# Designing a minibinder against an Aeromonas DUF6630 family protein

Target sequence: MVYVERRRKKWLLSILLSPLPEEIRAGRLNALMNTHAGELQGGIVSALVEFNSDEHWMCLNIDWRDVEEVELQGNALADIHGIKEHFICSEPGEDTSVWHMLVRYDLWLQARGYEVVLWDIDADQYTGFICRTDVLDKLLNEGRKLGLAMVKLDHVNEQ

Starting binder sequence: NPRPLTREERVKLRNQKLLVQVEIGIMKRRIKKAGPDSPAGKQYKKRLRELQAELARLNAILAQ

The predicted pose of the binder on its target:
Amino acid sequence: MVYVERRRKKWLLSILLSPLPEEIRAGRLNALMNTHAGELQGGIVSALVEFNSDEHWMCLNIDWRDVEEVELQGNALADIHGIKEHFICSEPGEDTSVWHMLVRYDLWLQARGYEVVLWDIDADQYTGFICRTDVLDKLLNEGRKLGLAMVKLDHVNEQ
Amino acid sequence: NPRPLTREERVKLRNQKLLVQVEIGIMKRRIKKAGPDSPAGKQYKKRLRELQAELARLNAILAQ
Repeated sequence: MVYVERRRKKWLLSILLSPLPEEIRAGRLNALMNTHAGELQGGIVSALVEFNSDEHWMCLNIDWRDVEEVELQGNALADIHGIKEHFICSEPGEDTSVWHMLVRYDLWLQARGYEVVLWDIDADQYTGFICRTDVLDKLLNEGRKLGLAMVKLDHVNEQ
Repeated sequence: NPRPLTREERVKLRNQKLLVQVEIGIMKRRIKKAGPDSPAGKQYKKRLRELQAELARLNAILAQ
């Protein structure tokens, strides 16, 4: 890995691993700096999801059937990012899908300077994170150069 | 008769499932890189079968 790519990777990891507890963050960043590019995305997701619990979410991990998890995981993740308000889904109807709830959550986040980003890794689960709008384009561009499959939520087409 | 899973139990199993899916992807990539008939490729294929069995087990529990 050339010097420029190492700086890019370190910056990207510092953003993506920011939800992790401070005492373990540096160790996980260092381990991922040594991870082969083809395994980097899986390593990042694994490092985050290892610390997920029912009250503390480092990344979203929502089964397509579990509509209630959008609010629960989304608010736990928003808390870690310092968003003082909570997303409240007014009257999720019987026809409300996880995708529809993610779109509502993403719109609520955008009003607060954040956006949902999804990992492209599994068709039957929505796995992702939230990111400040003002760094997102750079994050996606630098991630693509490192072989990461991160995409914004598409409000027009259900995934 | 197994009882319904609590949210905490479902969360733990969903997170475990994601970890298995990530490792499956890694093994598939390693098999392709090493060659499926190489000594390393054969070891990766054995690990892949173990991971696929674990994924099936997790999916069966989560379907309850």

Target and binder were modelled together, so every structure and binding outcome here is a prediction rather than a measurement.

## Trial 1: Arg7Asn, Leu19Arg and Arg30Asn

The starting design was the first template, meaning the best design so far. On its first helix, Arg7 paired with target Glu69 and touched Leu72, Leu19 lay against target Ser46 and Val49, and Arg30 paired with target Glu39. Changing all three brought a large predicted loss. No reliable pose emerged, and the shares of the removed salt bridges and added charge could not be separated.

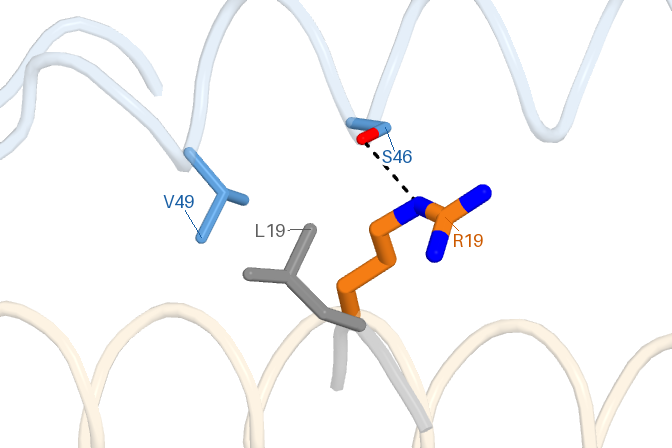
Leu19Arg beside target Ser46 and Val49, with the old side chain gray, the new one orange and target residues blue. The close-ups each come from a single predicted structure, whose polar contacts are dashed; only those that persist from model to model count as bonds in the text.

## Trial 2: Arg7Ser

Here only Arg7, the partner of target Glu69 and Leu72, was replaced. By the model, the variant was far less likely to bind, and its placement was uncertain. Serine presumably lacked the reach and positive charge to engage the glutamate.

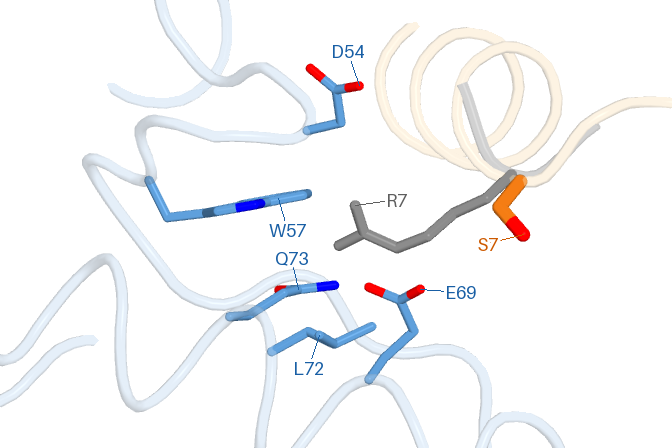
Arg7Ser, laid onto the template's pose, near target Trp57, Glu69 and Leu72.

## Trial 3: Gly25Lys

Binder Gly25, in the first helix, had no steady contact with the target. Lysine there gave a predicted gain and was carried forward. It only grazed target Ile121 and Asp122, but binder Arg10 and Arg29 gained salt bridges to Asp66 and Glu39, while Leu18 and Val22 lost some packing. Lysine may have steadied the helix, and its charge may have suited the acidic surroundings.

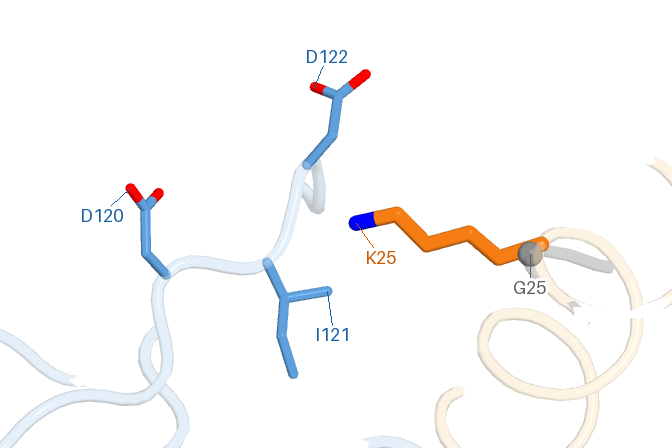
Gly25Lys beside target Asp120, Ile121 and Asp122.

## Trial 4: Arg30Tyr

Tyrosine replaced the binder arginine paired with Glu39, a target loop residue. The predicted loss was large. Tyr30 packed and hydrogen-bonded with Glu39, but binder Ile26 and Arg29 lost their hold on it. Besides removing a charge, the ring may have disturbed its neighbours.

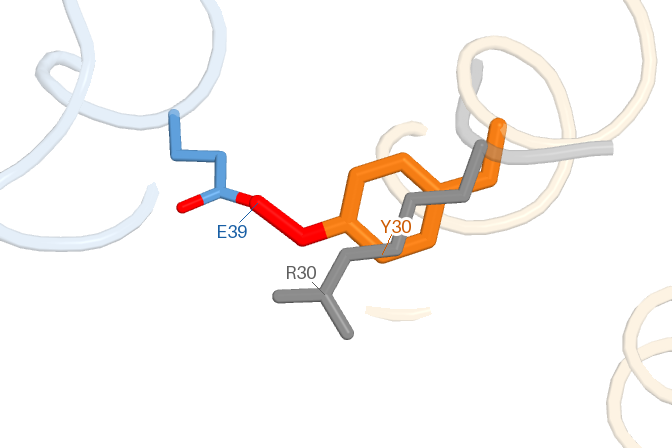
Arg30Tyr beside target Glu39.

## Trial 5: Leu18Gly

Binder Leu18 rested against target Val45, Asn61 and Thr127, bridging a helix and strands. With glycine there, the design was much less likely to bind, by the model. It found no dependable pose, probably because a central nonpolar anchor was gone.

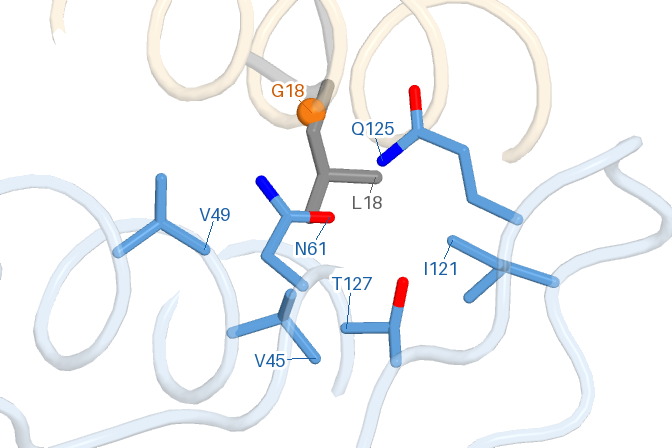
Leu18Gly among target Val45, Val49, Asn61, Ile121 and Thr127.

## Trial 6: Glu8Ala, Asn15Gly and Lys25Ala

Binder Glu8 sat near the like-charged target Asp54, Asn15 touched Val49 and hydrogen-bonded to Asn61, and Lys25 brushed Ile121 and Asp122. Shortening all three produced a predicted loss. Ala8 and Gly15 made only glancing contact, and Ala25 nothing steady. Losing the Asn61 hydrogen bond or the recently added lysine may have outweighed any relief of repulsion.

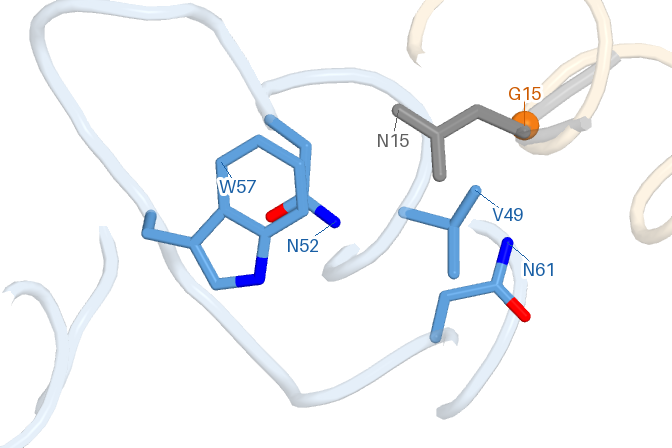
Asn15Gly near target Val49, Asn52, Trp57 and Asn61.

## Trial 7: Leu18Gln, Arg29His and Lys33His

In the template, Leu18 lay on target Val45, Asn61 and Thr127. Further along the helix, Arg29 engaged target His36, Gly38 and Glu39, and Lys33 skimmed His36. Together the changes made binding far less likely, by the model. No trustworthy pose remained. A polar group at position 18 was a plausible cause, though this trial did not isolate it.

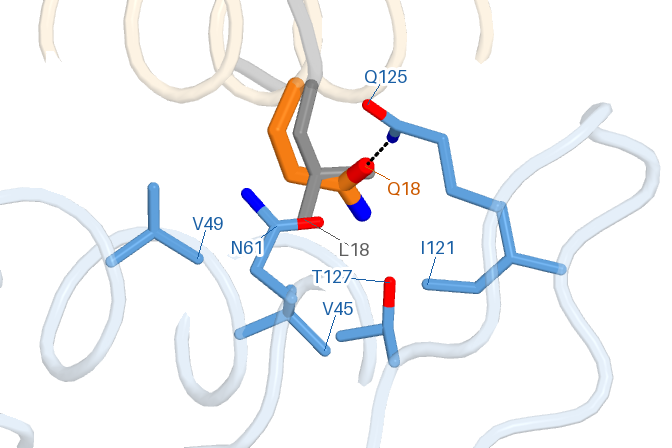
Leu18Gln among target Val45, Val49, Asn61, Gln125 and Thr127.

## Trial 8: Asn15Gln

This change lengthened by one carbon the binder side chain that touched target Val49 and hydrogen-bonded to Asn61. A large predicted loss followed, and the binder could not be placed with confidence. Since the amide was retained, the site probably demanded a particular length.

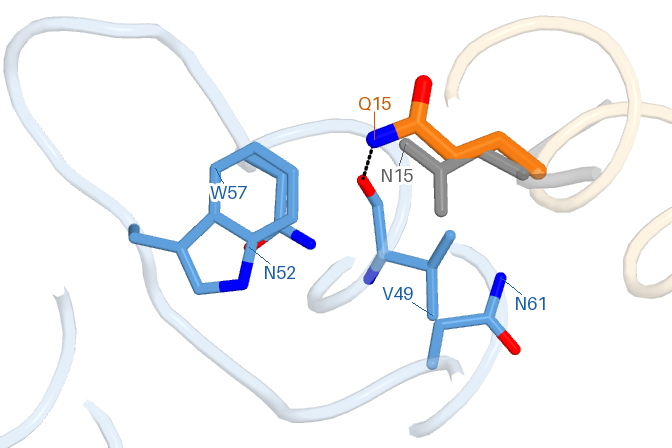
Asn15Gln near target Val49, Asn52, Trp57 and Asn61.

## Trial 9: Val22Ile

Binder Val22 lay against Gly42 in a target helix. With isoleucine, the design was more likely to bind, by the model, and became the template. Ile22 reached target Val45 as well, while binder Leu18 shifted from Val45 to Val49. The extra carbon plausibly filled space beside the glycine, which has no side chain.

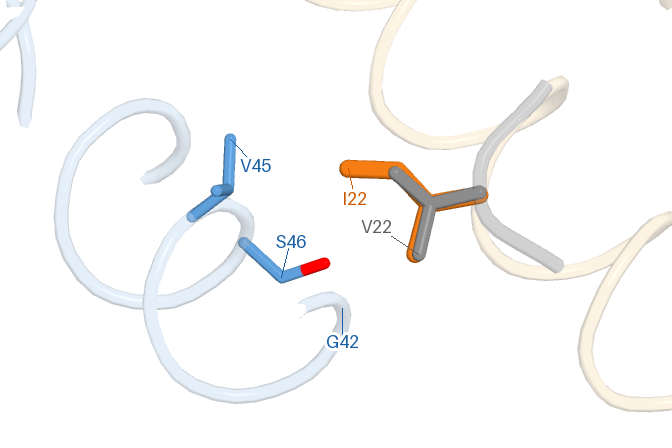
Val22Ile against target Gly42, Val45 and Ser46.

## Trial 10: Glu8Lys

This trial reversed the charge of binder Glu8, close to target Asp54. Predicted binding stayed about level, and the template stood. Lys8 formed a salt bridge with Asp54, but binder Arg7 lost its own, and Lys25 lost a hydrogen bond to the Ile121 backbone. The new pairing may simply have replaced an existing one.

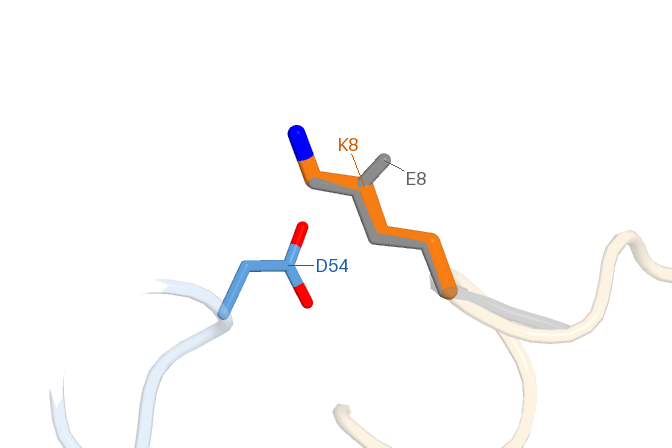
Glu8Lys beside target Asp54.

## Trial 11: Arg14Ile, Ile22Val and Arg30Leu

Binder Arg14 paired with target Asp63 and Asp66, despite lying near Arg65, and made a backbone hydrogen bond with Asn61. Ile22 covered Gly42 and Val45, and Arg30 paired with Glu39. The combination gave a predicted loss. Ile14 kept the backbone bond, but both arginines' salt bridges vanished and Val22 lost Val45. Binder Arg10 picked up Asp63, perhaps partly compensating.

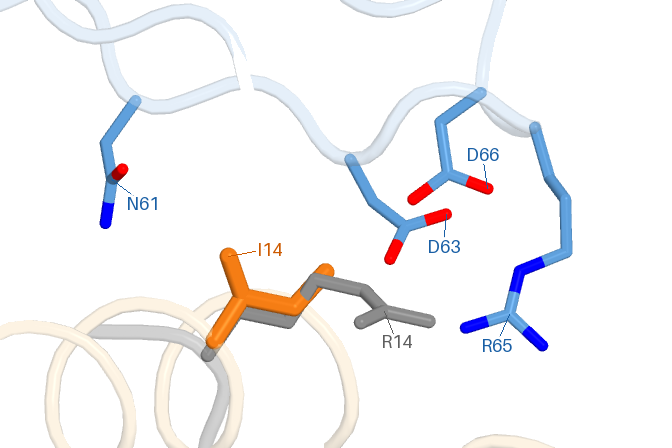
Arg14Ile near target Asn61, Asp63, Arg65 and Asp66.

## Trial 12: Glu8Lys, Arg29Phe and Pro36Gly

Binder Glu8 still faced target Asp54, Arg29 touched Gly38 and paired with Glu39, and the binder's loop residue Pro36 had no steady target contact. The result was a predicted gain, and all three changes entered the template. Phe29 spread across target His36, Gly38 and Glu39, Lys8 lay against Asp54, and binder Gly36 stayed clear. Binder Asn15 also gained a hydrogen bond to Asn52. As Glu8Lys alone had been neutral, ring packing was an attractive explanation, but the loop change or the combination could have been responsible.

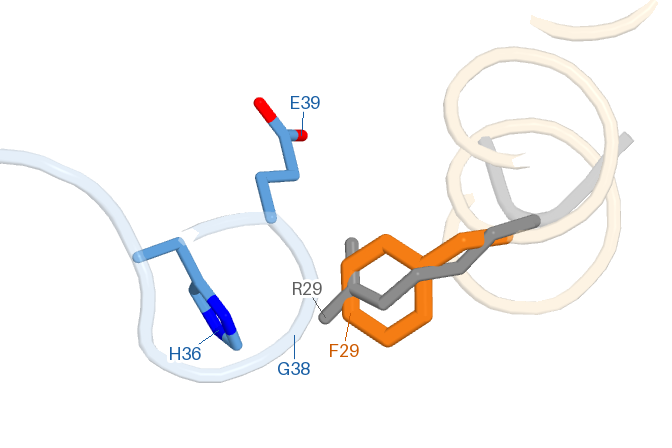
Arg29Phe against target His36, Gly38 and Glu39.

## Trial 13: Lys17Ala

Binder Lys17 formed a salt bridge with Asp124 in a target loop. Alanine made the design less likely to bind, by the model. It had no steady contact, and neighbouring Leu18 came off target Thr127, suggesting that the charge pair also helped seat the helix.

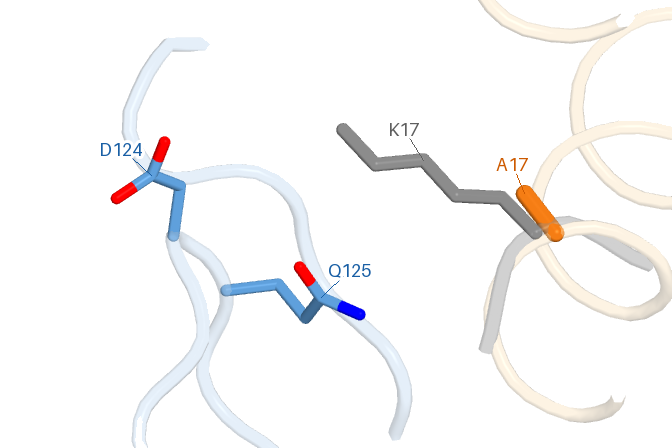
Lys17Ala near target Asp124 and Gln125.

## Trial 14: Lys33Ile

Isoleucine replaced binder Lys33, which now hydrogen-bonded to target His36. There was no clear predicted gain or loss, so the template was kept. Ile33 made no lasting contact, implying that this peripheral hydrogen bond was worth little.

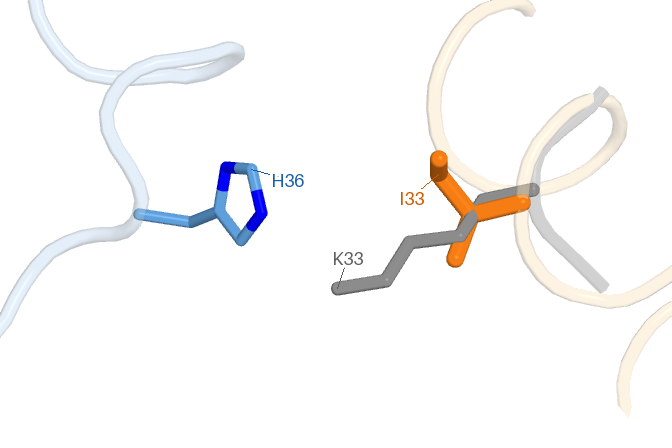
Lys33Ile near target His36.

## Trial 15: Ile22Val, Phe29His and Lys33Glu

Binder Ile22 touched target Gly42 and Val45, Phe29 covered His36, Gly38 and Glu39, and Lys33 bonded to His36. Replacing them led to a predicted loss. Val22 kept the same partners, but neither His29 nor Glu33 held target His36. Reduced nonpolar bulk and an added negative charge near Glu39 were both possible causes.

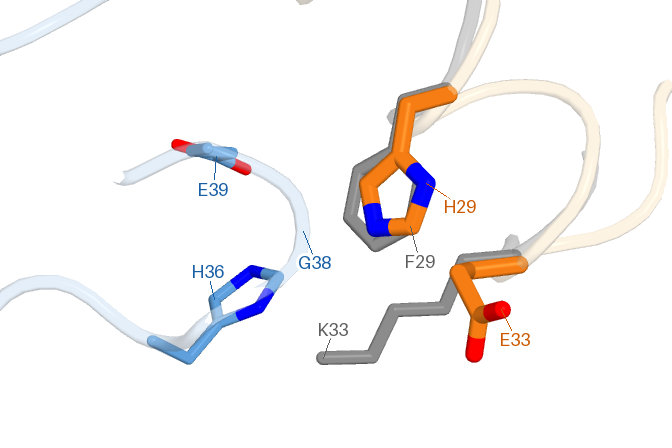
Phe29His and Lys33Glu near target His36, Gly38 and Glu39.

## Trial 16: Leu18Gln

Binder Leu18, now nestled against target Val49, Asn61, Ile121 and Thr127, was changed alone. By the model, binding became far less likely. Gln18 kept Val49 and hydrogen-bonded to target Gln125 and Thr127, but binder Arg14 and Asn15 lost hydrogen bonds to Asn61 and the Asn52 side chain, respectively. Together with the glycine result, this suggested that the site needed nonpolar bulk, for which polar contacts were a poor substitute.

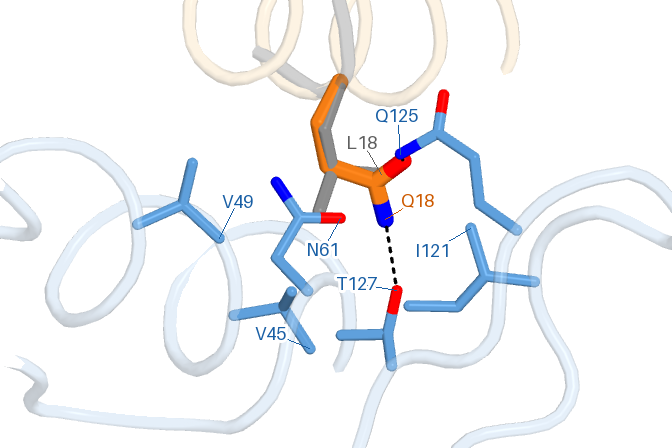
Leu18Gln among target Val49, Asn61, Ile121, Gln125 and Thr127.

## Trial 17: Val11Gln, Ile26Tyr and Phe29Asn

Binder Val11 rested on target Asp54 and Trp57, Ile26 on Glu39, and Phe29 across His36, Gly38 and Glu39. These changes together caused a predicted loss. Gln11 hydrogen-bonded to the backbone of target Asn61, and Tyr26 to that of Glu39 and Gly43, while Asn29 had no steady contact. The new bonds apparently did not repay the lost packing, though no single change could be blamed.

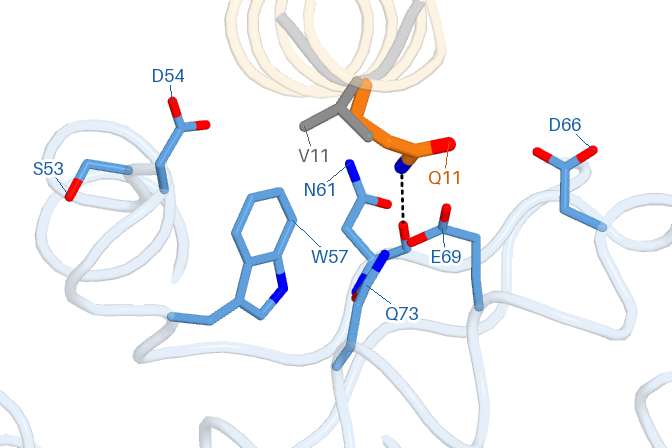
Val11Gln near target Asp54, Trp57, Asn61 and Glu69.

## The final design and what the target wants

The best design came from trial 12 and carried Glu8Lys, Val22Ile, Gly25Lys, Arg29Phe and Pro36Gly. By the model, it was far more likely to bind than the start, and its interface was predicted with confidence.

Final binder sequence: NPRPLTRKERVKLRNQKLLVQIEIKIMKFRIKKAGGDSPAGKQYKKRLRELQAELARLNAILAQ

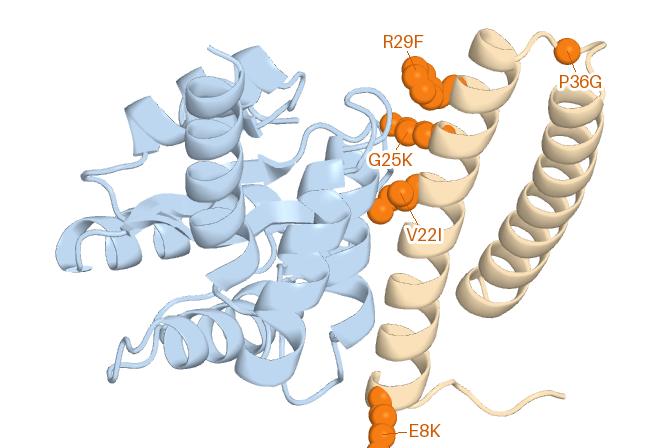
The final complex, with the target pale blue, the binder pale orange and side chains that differ from the start as orange spheres.

The predictions favored one binder helix with a closely fitted centre: leucine at 18 against target Val49, Ile121 and Thr127, isoleucine at 22 over Gly42 and Val45, and asparagine at 15 bonding to Asn52 and Asn61. Around it, they favored long, positive side chains, with Arg7 at target Glu69, Lys17 at Asp124, Arg30 at Glu39 and Lys25 by the Ile121 loop. Support for binder Val11, Arg14, Leu19, Ile26 and Phe29 was less direct, coming only from combined changes.

The changes to avoid, by the model, were removing or making polar the side chain at 18, lengthening 15, trimming 7 or 17, and placing tyrosine at 30. Positions 8 and 33 appeared more tolerant, and an added salt bridge or hydrogen bond did not in itself guarantee a predicted gain.